The target is the ribonuclease P protein component of Clostridium novyi.

Target sequence: MKKNERIRKNIEFRRVYRRGKSYSNSLLVLYVFKNNNNVDTSRVGISVSKKVGNSVVRSRVKRLISESYRLNCSNIKEKYDLVFVARNKSKDKTYKEIEGSVTNLLKRAGLYN

Starting nanobody, numbered sequentially along the chain: EVQLQASGGGLVQPGGSLRLSCAASGISLGDYLSSWYRQAPGKQREVVATIYTDGLTWYQDSVEGRFTISRDMAKNTVYLQMNSLKPEDTAVYFCNAEPLGDVDEDYWGQGTQVTVSS

Folding the sequences together gives this model.
């Protein structure tokens, strides 16, 4: 995933979930905000709160979401900021389960071209 | 200055109900994940219920169906309605506000004691 395709600053996360539209399933919440300042791309942020588990568990869940998006974003509409928030149930899930949750939300949000 | 003021604890018999409140100042709860945690004597603090910025909720299995987390944005307050209380619900309850993203620290309220005994 390209460096400029990642949301890292807290203020940018707050903008997305405050002003964006949300979609959810049992494992994840996806917030979607149109950001016309994104030239030729969409950006993704991932939030895994302390409620999901310890640092090892959180790092694993974050990697699974990140990898799921990377492998499934080839045809995503540009000029969006996307934030995935892990729900508590995601802590024990396999890659396949997380991937299904990610792609389900991307499809429901109408983000594929 | 950010403050979370938790209240509403007390002594109640098994099967009874309590409603906890956590009033926030210095932040808008709409920007945070709000949670109730509890800590029983000799045990680690554990999350009981969470309400997400968009209003979705999550509950620990042991309280699902009995506890309800909610909030009132006009009062900037999060609630925990606790019904069908059991002795194992006895604990100090804490409210927590966590920003999304990995950068900022959480805010914690002071605890309120809930005791369930006959």
């Amino acid at each position: 995933m390209k460096k400029n395709e990642r949301i890292r600053k807290n203020i940018e996360f707050r903008r997305v979930y405050r002003r964006g539209k949300s979609y959810s399933n049992s494992l994840l919440v996806l917030y979607v905000f149109k950001n016309n300042n994104n030239v030729d791309t969409s950006r993704v942020g991932i939030s895994v709160s302390k409620k999901v588990g310890n640092s090892v568990v959180r790092s694993r869940v974050k990697r699974l979401i990140s990898e799921s998006y990377r492998l499934n974003c080839s045809n995503i509409k540009e000029k969006y900021d996307l934030v995935f928030v892990a729900r508590n149930k995601s802590k024990d899930k396999t890659y396949k389960e997380i991937e299904g949750s990610v792609t389900n939300l991307l499809k429901r949000a109408g983000l594929y071209n | 200055e950010v403050q979370l003021q938790a209240s509403g604890g007390g002594l109640v018999q098994p099967g009874g109900s309590l409603r906890l409140s956590c009033a926030a100042s210095g932040i808008s709860l709409g920007d945070y994940l709000s949670s109730w945690y509890r800590q029983a004597p000799g045990k680690q603090r554990e999350v009981v219920a969470t309400i997400y910025t968009d209003g979705l909720t999550w509950y620990q299995d042991s309280v699902e169906g009995r506890f309800t987390i909610s909030r009132d944005m006009a009062k900037n307050t999060v609630y925990l309605q606790m019904n069908s209380l059991k002795p194992e619900d006895t604990a100090v309850y804490f409210c927590n506000a966590e920003p999304l993203g990995d950068v900022d620290e959480d805010y914690w309220g002071q605890g309120t004691q809930v005791t369930v005994s006959s």

All structures and binding effects described here are computed predictions, not measurements.

Step 1: What happens on changing Pro99 to Ala? This proline sits in the binder's CDR3 loop and has no lasting contact with the target.

Result: The edit is predicted to be advantageous and enters the working design. Ala99 makes no lasting contact either. Elsewhere, binder Asp104 gains a salt bridge to target Lys50, while binder Ser35 and Tyr52 lose contacts with target Lys51 and Arg87, respectively. Removing proline's backbone constraint may let the loop settle differently.

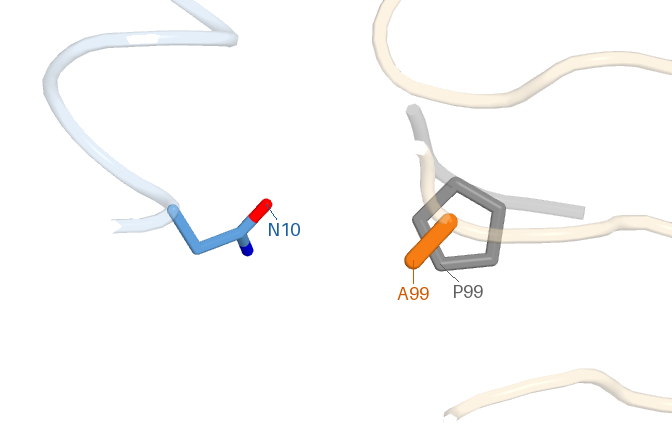
Binder Pro99 to Ala near target Asn10, with the old side chain gray, the new one orange and the target blue. Dashes in these pictures mark polar contacts in a single prediction; a bond that most other predictions lack is treated as absent in the text.

Step 2: What does Gly101 to Ile do? This CDR3 glycine hydrogen-bonds through its backbone to target Ser47.

Result: By the model, the variant is less likely to bind, so Gly101 stays. No reliable bound structure emerges. A branched side chain may be hard to accommodate in the loop as it currently stands.

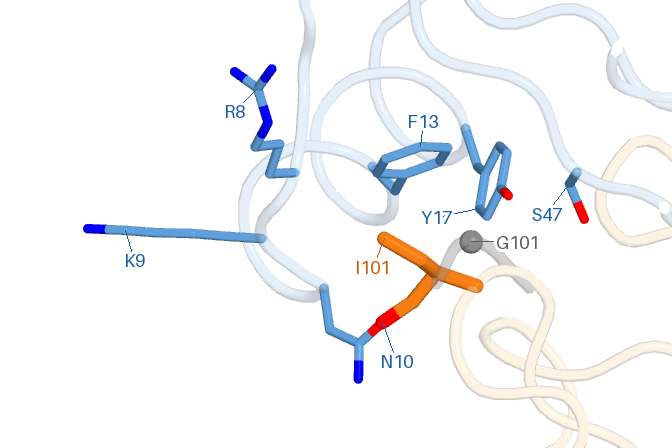
Binder Gly101 to Ile, with target Arg8, Lys9, Asn10, Phe13, Tyr17 and Ser47.

Step 3: How does Leu100 to Trp fare? The CDR3 leucine rests against target Tyr17, Ser47 and Val85.

Result: It is predicted to be severely damaging and is dropped. The model cannot place this variant with confidence, but the bulky indole plausibly exceeds the space that leucine fills.

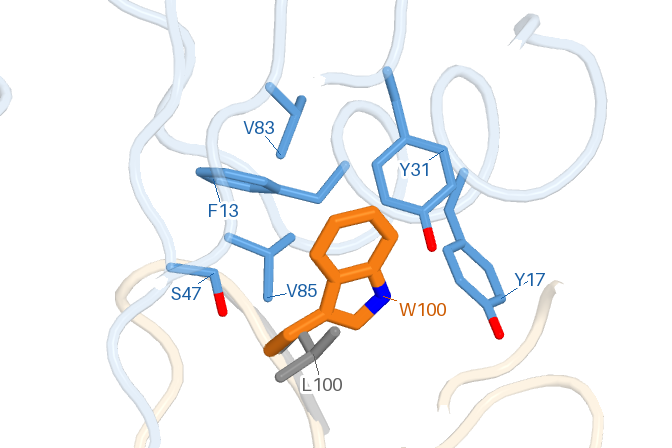
Binder Leu100 to Trp among target Phe13, Tyr17, Tyr31, Ser47, Val83 and Val85.

Step 4: What about Asp31 to Tyr with Glu105 to Trp? In CDR1, Asp31 lies against target Arg14 and forms a salt bridge with Arg18. In CDR3, Glu105 only grazes target Asn10.

Result: The pair is predicted to be tolerated, with no clear gain, and is not kept. The new tyrosine packs against and hydrogen-bonds to target Arg18, and the tryptophan rests on target Asn10. These gains may just offset the lost salt bridges to target Arg18 and, from binder Asp104, to Lys50.

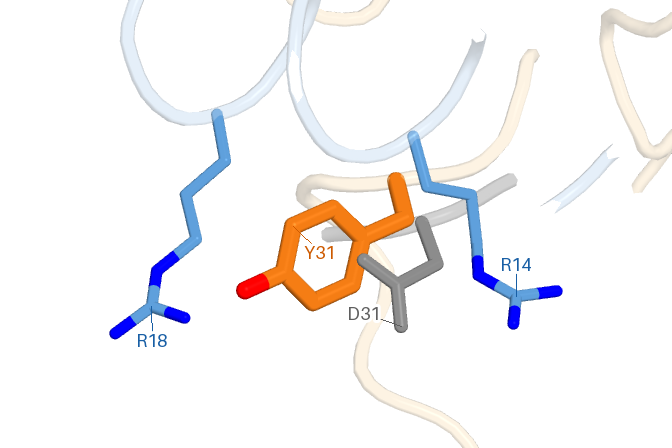
Binder Asp31 to Tyr beside target Arg14 and Arg18.

Step 5: What follows from Glu98 to Tyr and Val103 to Tyr, both in CDR3? Glu98 hydrogen-bonds to target Ser49 and the Lys50 backbone, while Val103 leans on target Asn10.

Result: This variant is far less likely to bind, by the model, and is set aside. Its bound position is uncertain. Crowding by two large rings and the loss of an acid near target lysines are both possible causes.

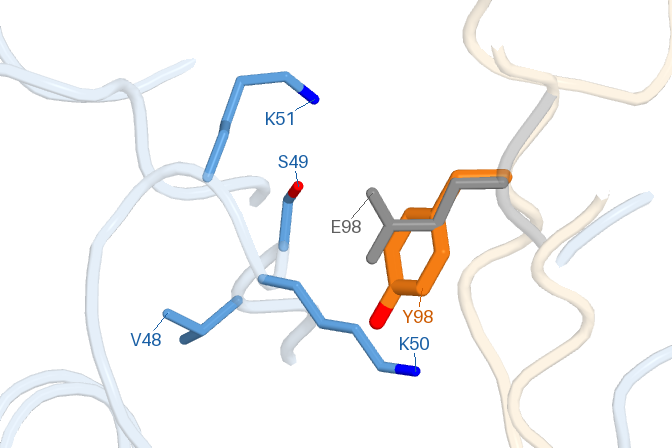
Binder Glu98 to Tyr, overlaid on the earlier design's pose, with target Val48, Ser49, Lys50 and Lys51.

Step 6: How do Trp58 to His and Leu100 to Gly play out? Trp58, in CDR2, touches target Asn88, and Leu100 covers target Tyr17, Ser47 and Val85.

Result: The combination is predicted to be damaging, and neither edit is kept. There is no dependable structure to inspect. Glycine would give up leucine's hydrophobic packing, though the histidine could also contribute.

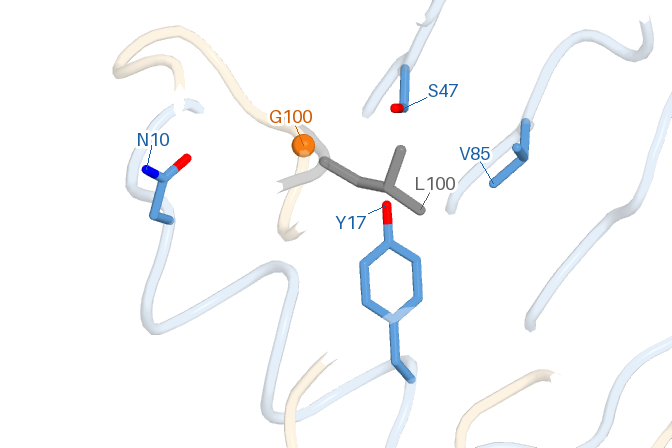
Binder Leu100 to Gly, with target Asn10, Tyr17, Ser47 and Val85.

Step 7: What comes of Asp54 to Gly plus Trp58 to Asp in CDR2? Asp54 hydrogen-bonds to target Ser22 and Tyr31, and Trp58 lies against target Asn88.

Result: The model makes this design far more likely to bind, and both edits join the working design. Asp58 forms a salt bridge with target Arg87, against which binder Leu56 now packs. Gly54 has no stable contact, but the backbone of neighboring Thr53 hydrogen-bonds to target Tyr31. The new charge pair is an appealing explanation, although this step does not separate the edits.

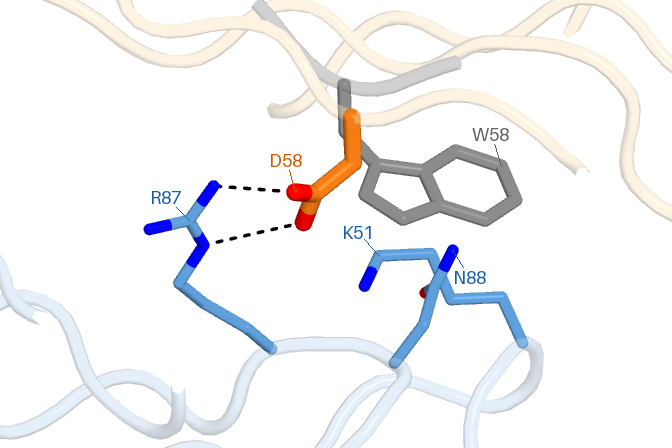
Binder Trp58 to Asp, with target Lys51, Arg87 and Asn88.

Step 8: What is the effect of Leu33 to Val, Ile51 to Val, Asp58 to Tyr and Asp104 to Asn? Leu33 in CDR1 brushes target Tyr17, Ser49 and Lys51, and Ile51 in CDR2 just reaches Tyr17. The aspartates form salt bridges with target Arg87 and Lys50, respectively.

Result: Together they are predicted to be damaging and are discarded. The valines make little or no contact. Tyr58 rests on target Asn88, and Asn104 hydrogen-bonds to target Ser47 and the Val48 backbone. These neutral contacts may not repay the lost charge pairing on such a basic surface.

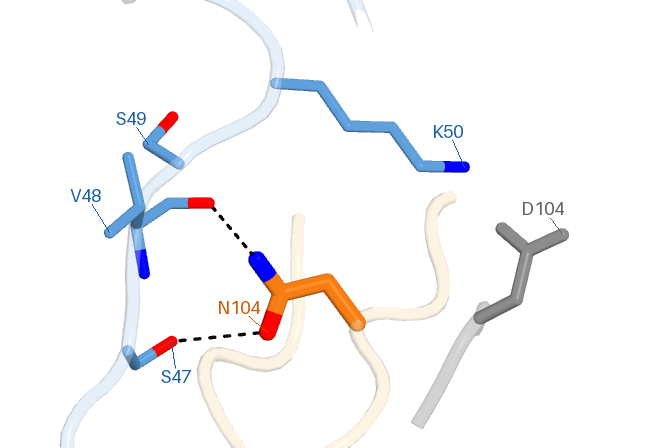
Binder Asp104 to Asn beside target Ser47, Val48, Ser49 and Lys50.

Step 9: What does Leu56 to Glu bring? This CDR2 leucine packs against target Arg87.

Result: Binding becomes less likely, by the model, so leucine remains. Glu56 lies against target Ser24 and Val29 without pairing with Arg87, and binder Asp106 loses its salt bridge to target Lys50. An acid probably needs a well-placed partner to repay the cost of leaving water.

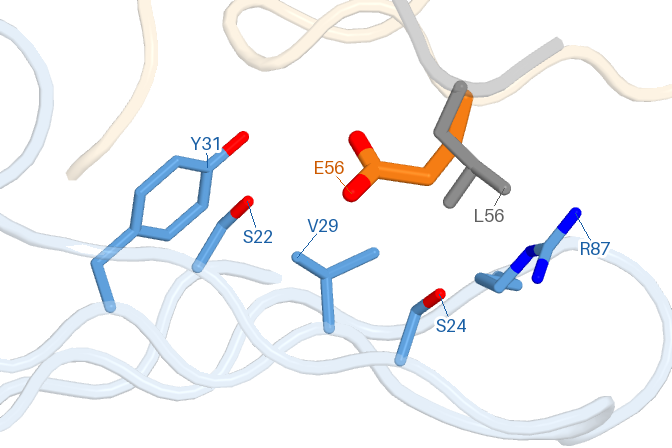
Binder Leu56 to Glu, with target Ser22, Ser24, Val29, Tyr31 and Arg87.

Step 10: How does Tyr52 to Phe compare? The CDR2 tyrosine packs against target Val29 and Val85 and hydrogen-bonds to Lys51.

Result: The edit is predicted to be damaging, and tyrosine is retained. Phenylalanine keeps both valine contacts but cannot make the hydrogen bond, which suggests that the hydroxyl is useful here.

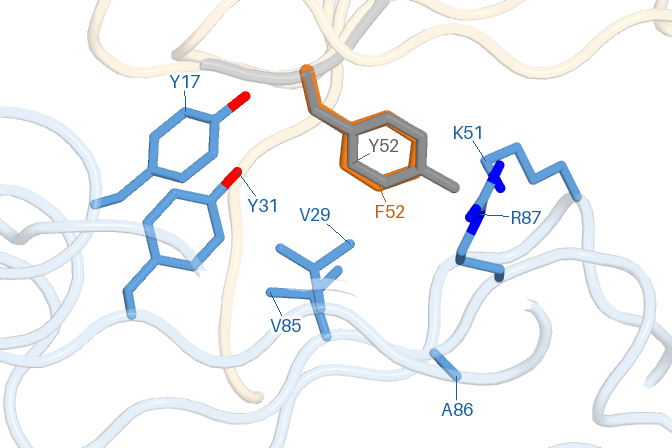
Binder Tyr52 to Phe, with target residues including Val29, Lys51, Val85 and Arg87.

Step 11: What happens with Tyr32 to Val, Asp104 to Gln, Glu105 to Gln and Asp106 to Trp? Tyr32 in CDR1 skims target Arg14 and Tyr17. In CDR3, both aspartates pair with target Lys50, and Glu105 hydrogen-bonds to target Asn10.

Result: The variant is about as likely to bind, by the model, and the working design stands. Val32 and Gln105 make no steady contact. Gln104 hydrogen-bonds to target Ser47 and lies against Val48 and Lys50, and binder Trp106 also packs against that lysine. The added packing may compensate for the lost salt bridges.

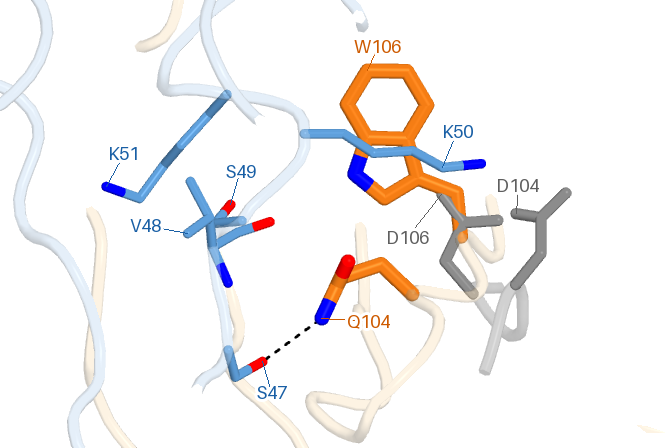
Binder Asp104 to Gln and Asp106 to Trp, along target Ser47 through Lys51.

Step 12: What about combining Asp31 to Thr, Leu33 to Glu, Glu98 to Asn and Gly101 to Ile? Asp31 contacts target Arg14 and Arg18, while Leu33 only brushes target Tyr17, Ser49 and Lys51. Glu98 hydrogen-bonds to target Ser49 and the Lys50 backbone, and Gly101 to target Ser47.

Result: The set is predicted to be advantageous, and all four edits carry forward. Thr31 hydrogen-bonds to target Arg14 and packs against Arg14, Tyr17 and Arg18. Glu33 forms a salt bridge with target Lys51 and a hydrogen bond to Ser49, which binder Asn98 merely rests against. Ile101 keeps the backbone bond and adds packing against target Asn10 and Phe13.

Ile101 was unfavorable alone in step 2, so its effect appears to depend on its surroundings. No single edit can claim this gain.

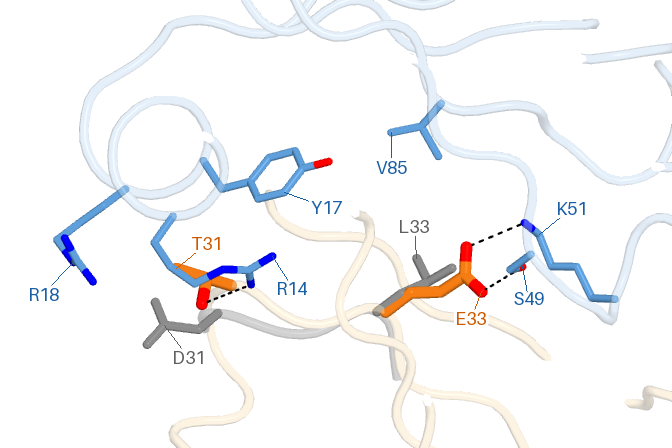
Binder Asp31 to Thr and Leu33 to Glu, with target Arg14, Tyr17, Arg18, Ser49, Lys51 and Val85.

Step 13: How do Leu56 to Trp and Ala99 to Asp fare? Leu56 sits against target Arg87, and the Ala99 backbone now hydrogen-bonds to target Arg14.

Result: They are predicted to be strongly damaging and are left behind. Trp56 contacts target Ser22, Tyr23, Ser24 and Val29 instead of Arg87, while Asp99 hardly reaches target Tyr17. Binder positions 31 and 99 both lose their backbone bonds to target Arg14, suggesting that either edit, or both, unsettles the loops.

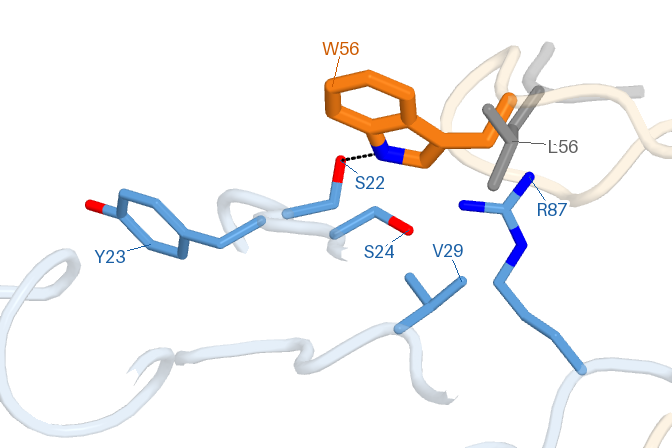
Binder Leu56 to Trp, with target Ser22, Tyr23, Ser24, Val29 and Arg87.

Step 14: What does Gly54 to Asp, a return to the starting residue, do? The glycine has no persistent target contact.

Result: The reversal is predicted to be tolerated but brings no clear benefit, so Gly54 stays. Asp54 hydrogen-bonds to target Ser22 and packs against Tyr31, while binder Thr53 trades its backbone bond to that tyrosine for a side-chain one. This hints that position 58 mattered more in step 7, though the design has since changed.

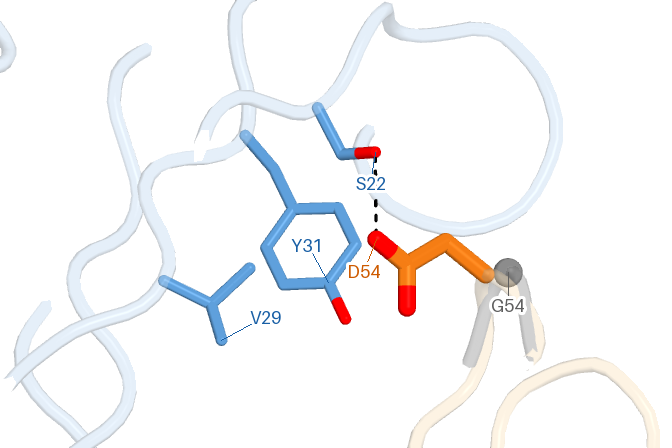
Binder Gly54 to Asp near target Ser22, Val29 and Tyr31.

Step 15: What follows from Glu33 to Asp with Tyr52 to Phe? Glu33 engages target Ser49 and Lys51, and Tyr52 now packs against target Lys51, Val85 and Arg87.

Result: By the model, the variant is much less likely to bind, and it is not adopted. Asp33 keeps the salt bridge but loses the hydrogen bond to target Ser49 and the packing against Lys51. Phe52 keeps the ring's contacts. The shorter acid may lack reach, but Phe52 was already unfavorable alone, so both could contribute.

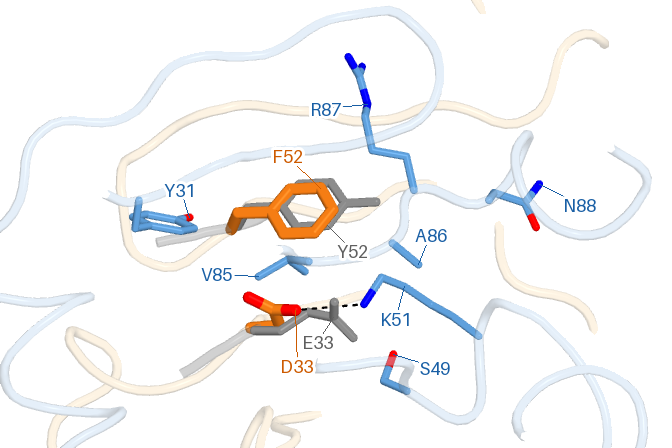
Binder Tyr52 to Phe and Glu33 to Asp, with target residues including Ser49, Lys51, Val85 and Arg87.

Step 16: What comes of Tyr52 to Asp and Asp104 to Glu? Tyr52 lies against target Lys51, Val85 and Arg87, while Asp104 forms salt bridges with target Lys50 and Arg58.

Result: The pair is predicted to be highly damaging, leaving the working design unchanged. Asp52 hydrogen-bonds to target Tyr31 but loses the ring's packing, and binder Leu100 loses contact with target Val85. Glu104 still touches target Lys50 but pairs only with Arg58. Uncovering the hydrophobic patch is a plausible cause, though neither edit is tested alone.

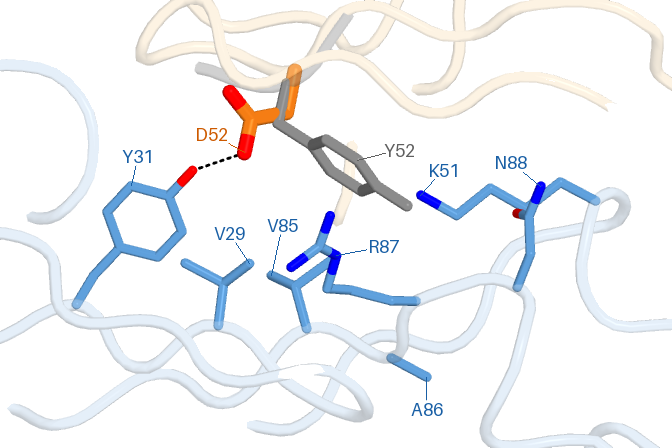
Binder Tyr52 to Asp, with target residues including Val29, Tyr31, Lys51, Val85 and Arg87.

The best design overall comes from step 12. By the model, it is far more likely to bind than the starting nanobody, and its interface is predicted with confidence. It carries Asp31 to Thr, Leu33 to Glu, Asp54 to Gly, Trp58 to Asp, Glu98 to Asn, Pro99 to Ala and Gly101 to Ile.

Final sequence: EVQLQASGGGLVQPGGSLRLSCAASGISLGTYESSWYRQAPGKQREVVATIYTGGLTDYQDSVEGRFTISRDMAKNTVYLQMNSLKPEDTAVYFCNANALIDVDEDYWGQGTQVTVSS

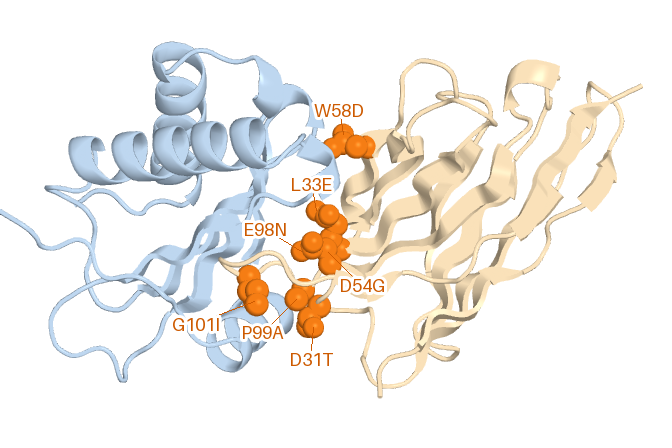
The final complex, with the target pale blue, the binder pale orange and side chains that differ from the start as orange spheres.

For this target, the predictions favor well-placed acids around a snug hydrophobic center. Binder Glu33 pairs with target Lys51, and binder Asp58 with target Arg87. In CDR3, Asp102, Asp104 and Asp106 meet the target's Arg8, Lys50 and Arg58, although the last two acids appear replaceable when new packing compensates.

At the center, the predictions favor binder Tyr52 and Leu100 over target Val85, with binder Leu56 against target Arg87. Small residues, binder Thr31 and Ala99, suit the helix around target Arg14. Binder Ile101 fits against target Phe13 in the final combination, and binder position 54 accepts either glycine or aspartate.

On the binder, the predictions disfavor tryptophan at 100, glutamate at 56 and phenylalanine at 52. Combinations that shorten Glu33, strip the side chain from Leu100, remove the ring at 52, put tyrosines at 98 and 103, or join Trp56 with Asp99 also fare poorly. Even on this basic target, added negative charge seems to help only where it reaches a partner and preserves the nearby packing.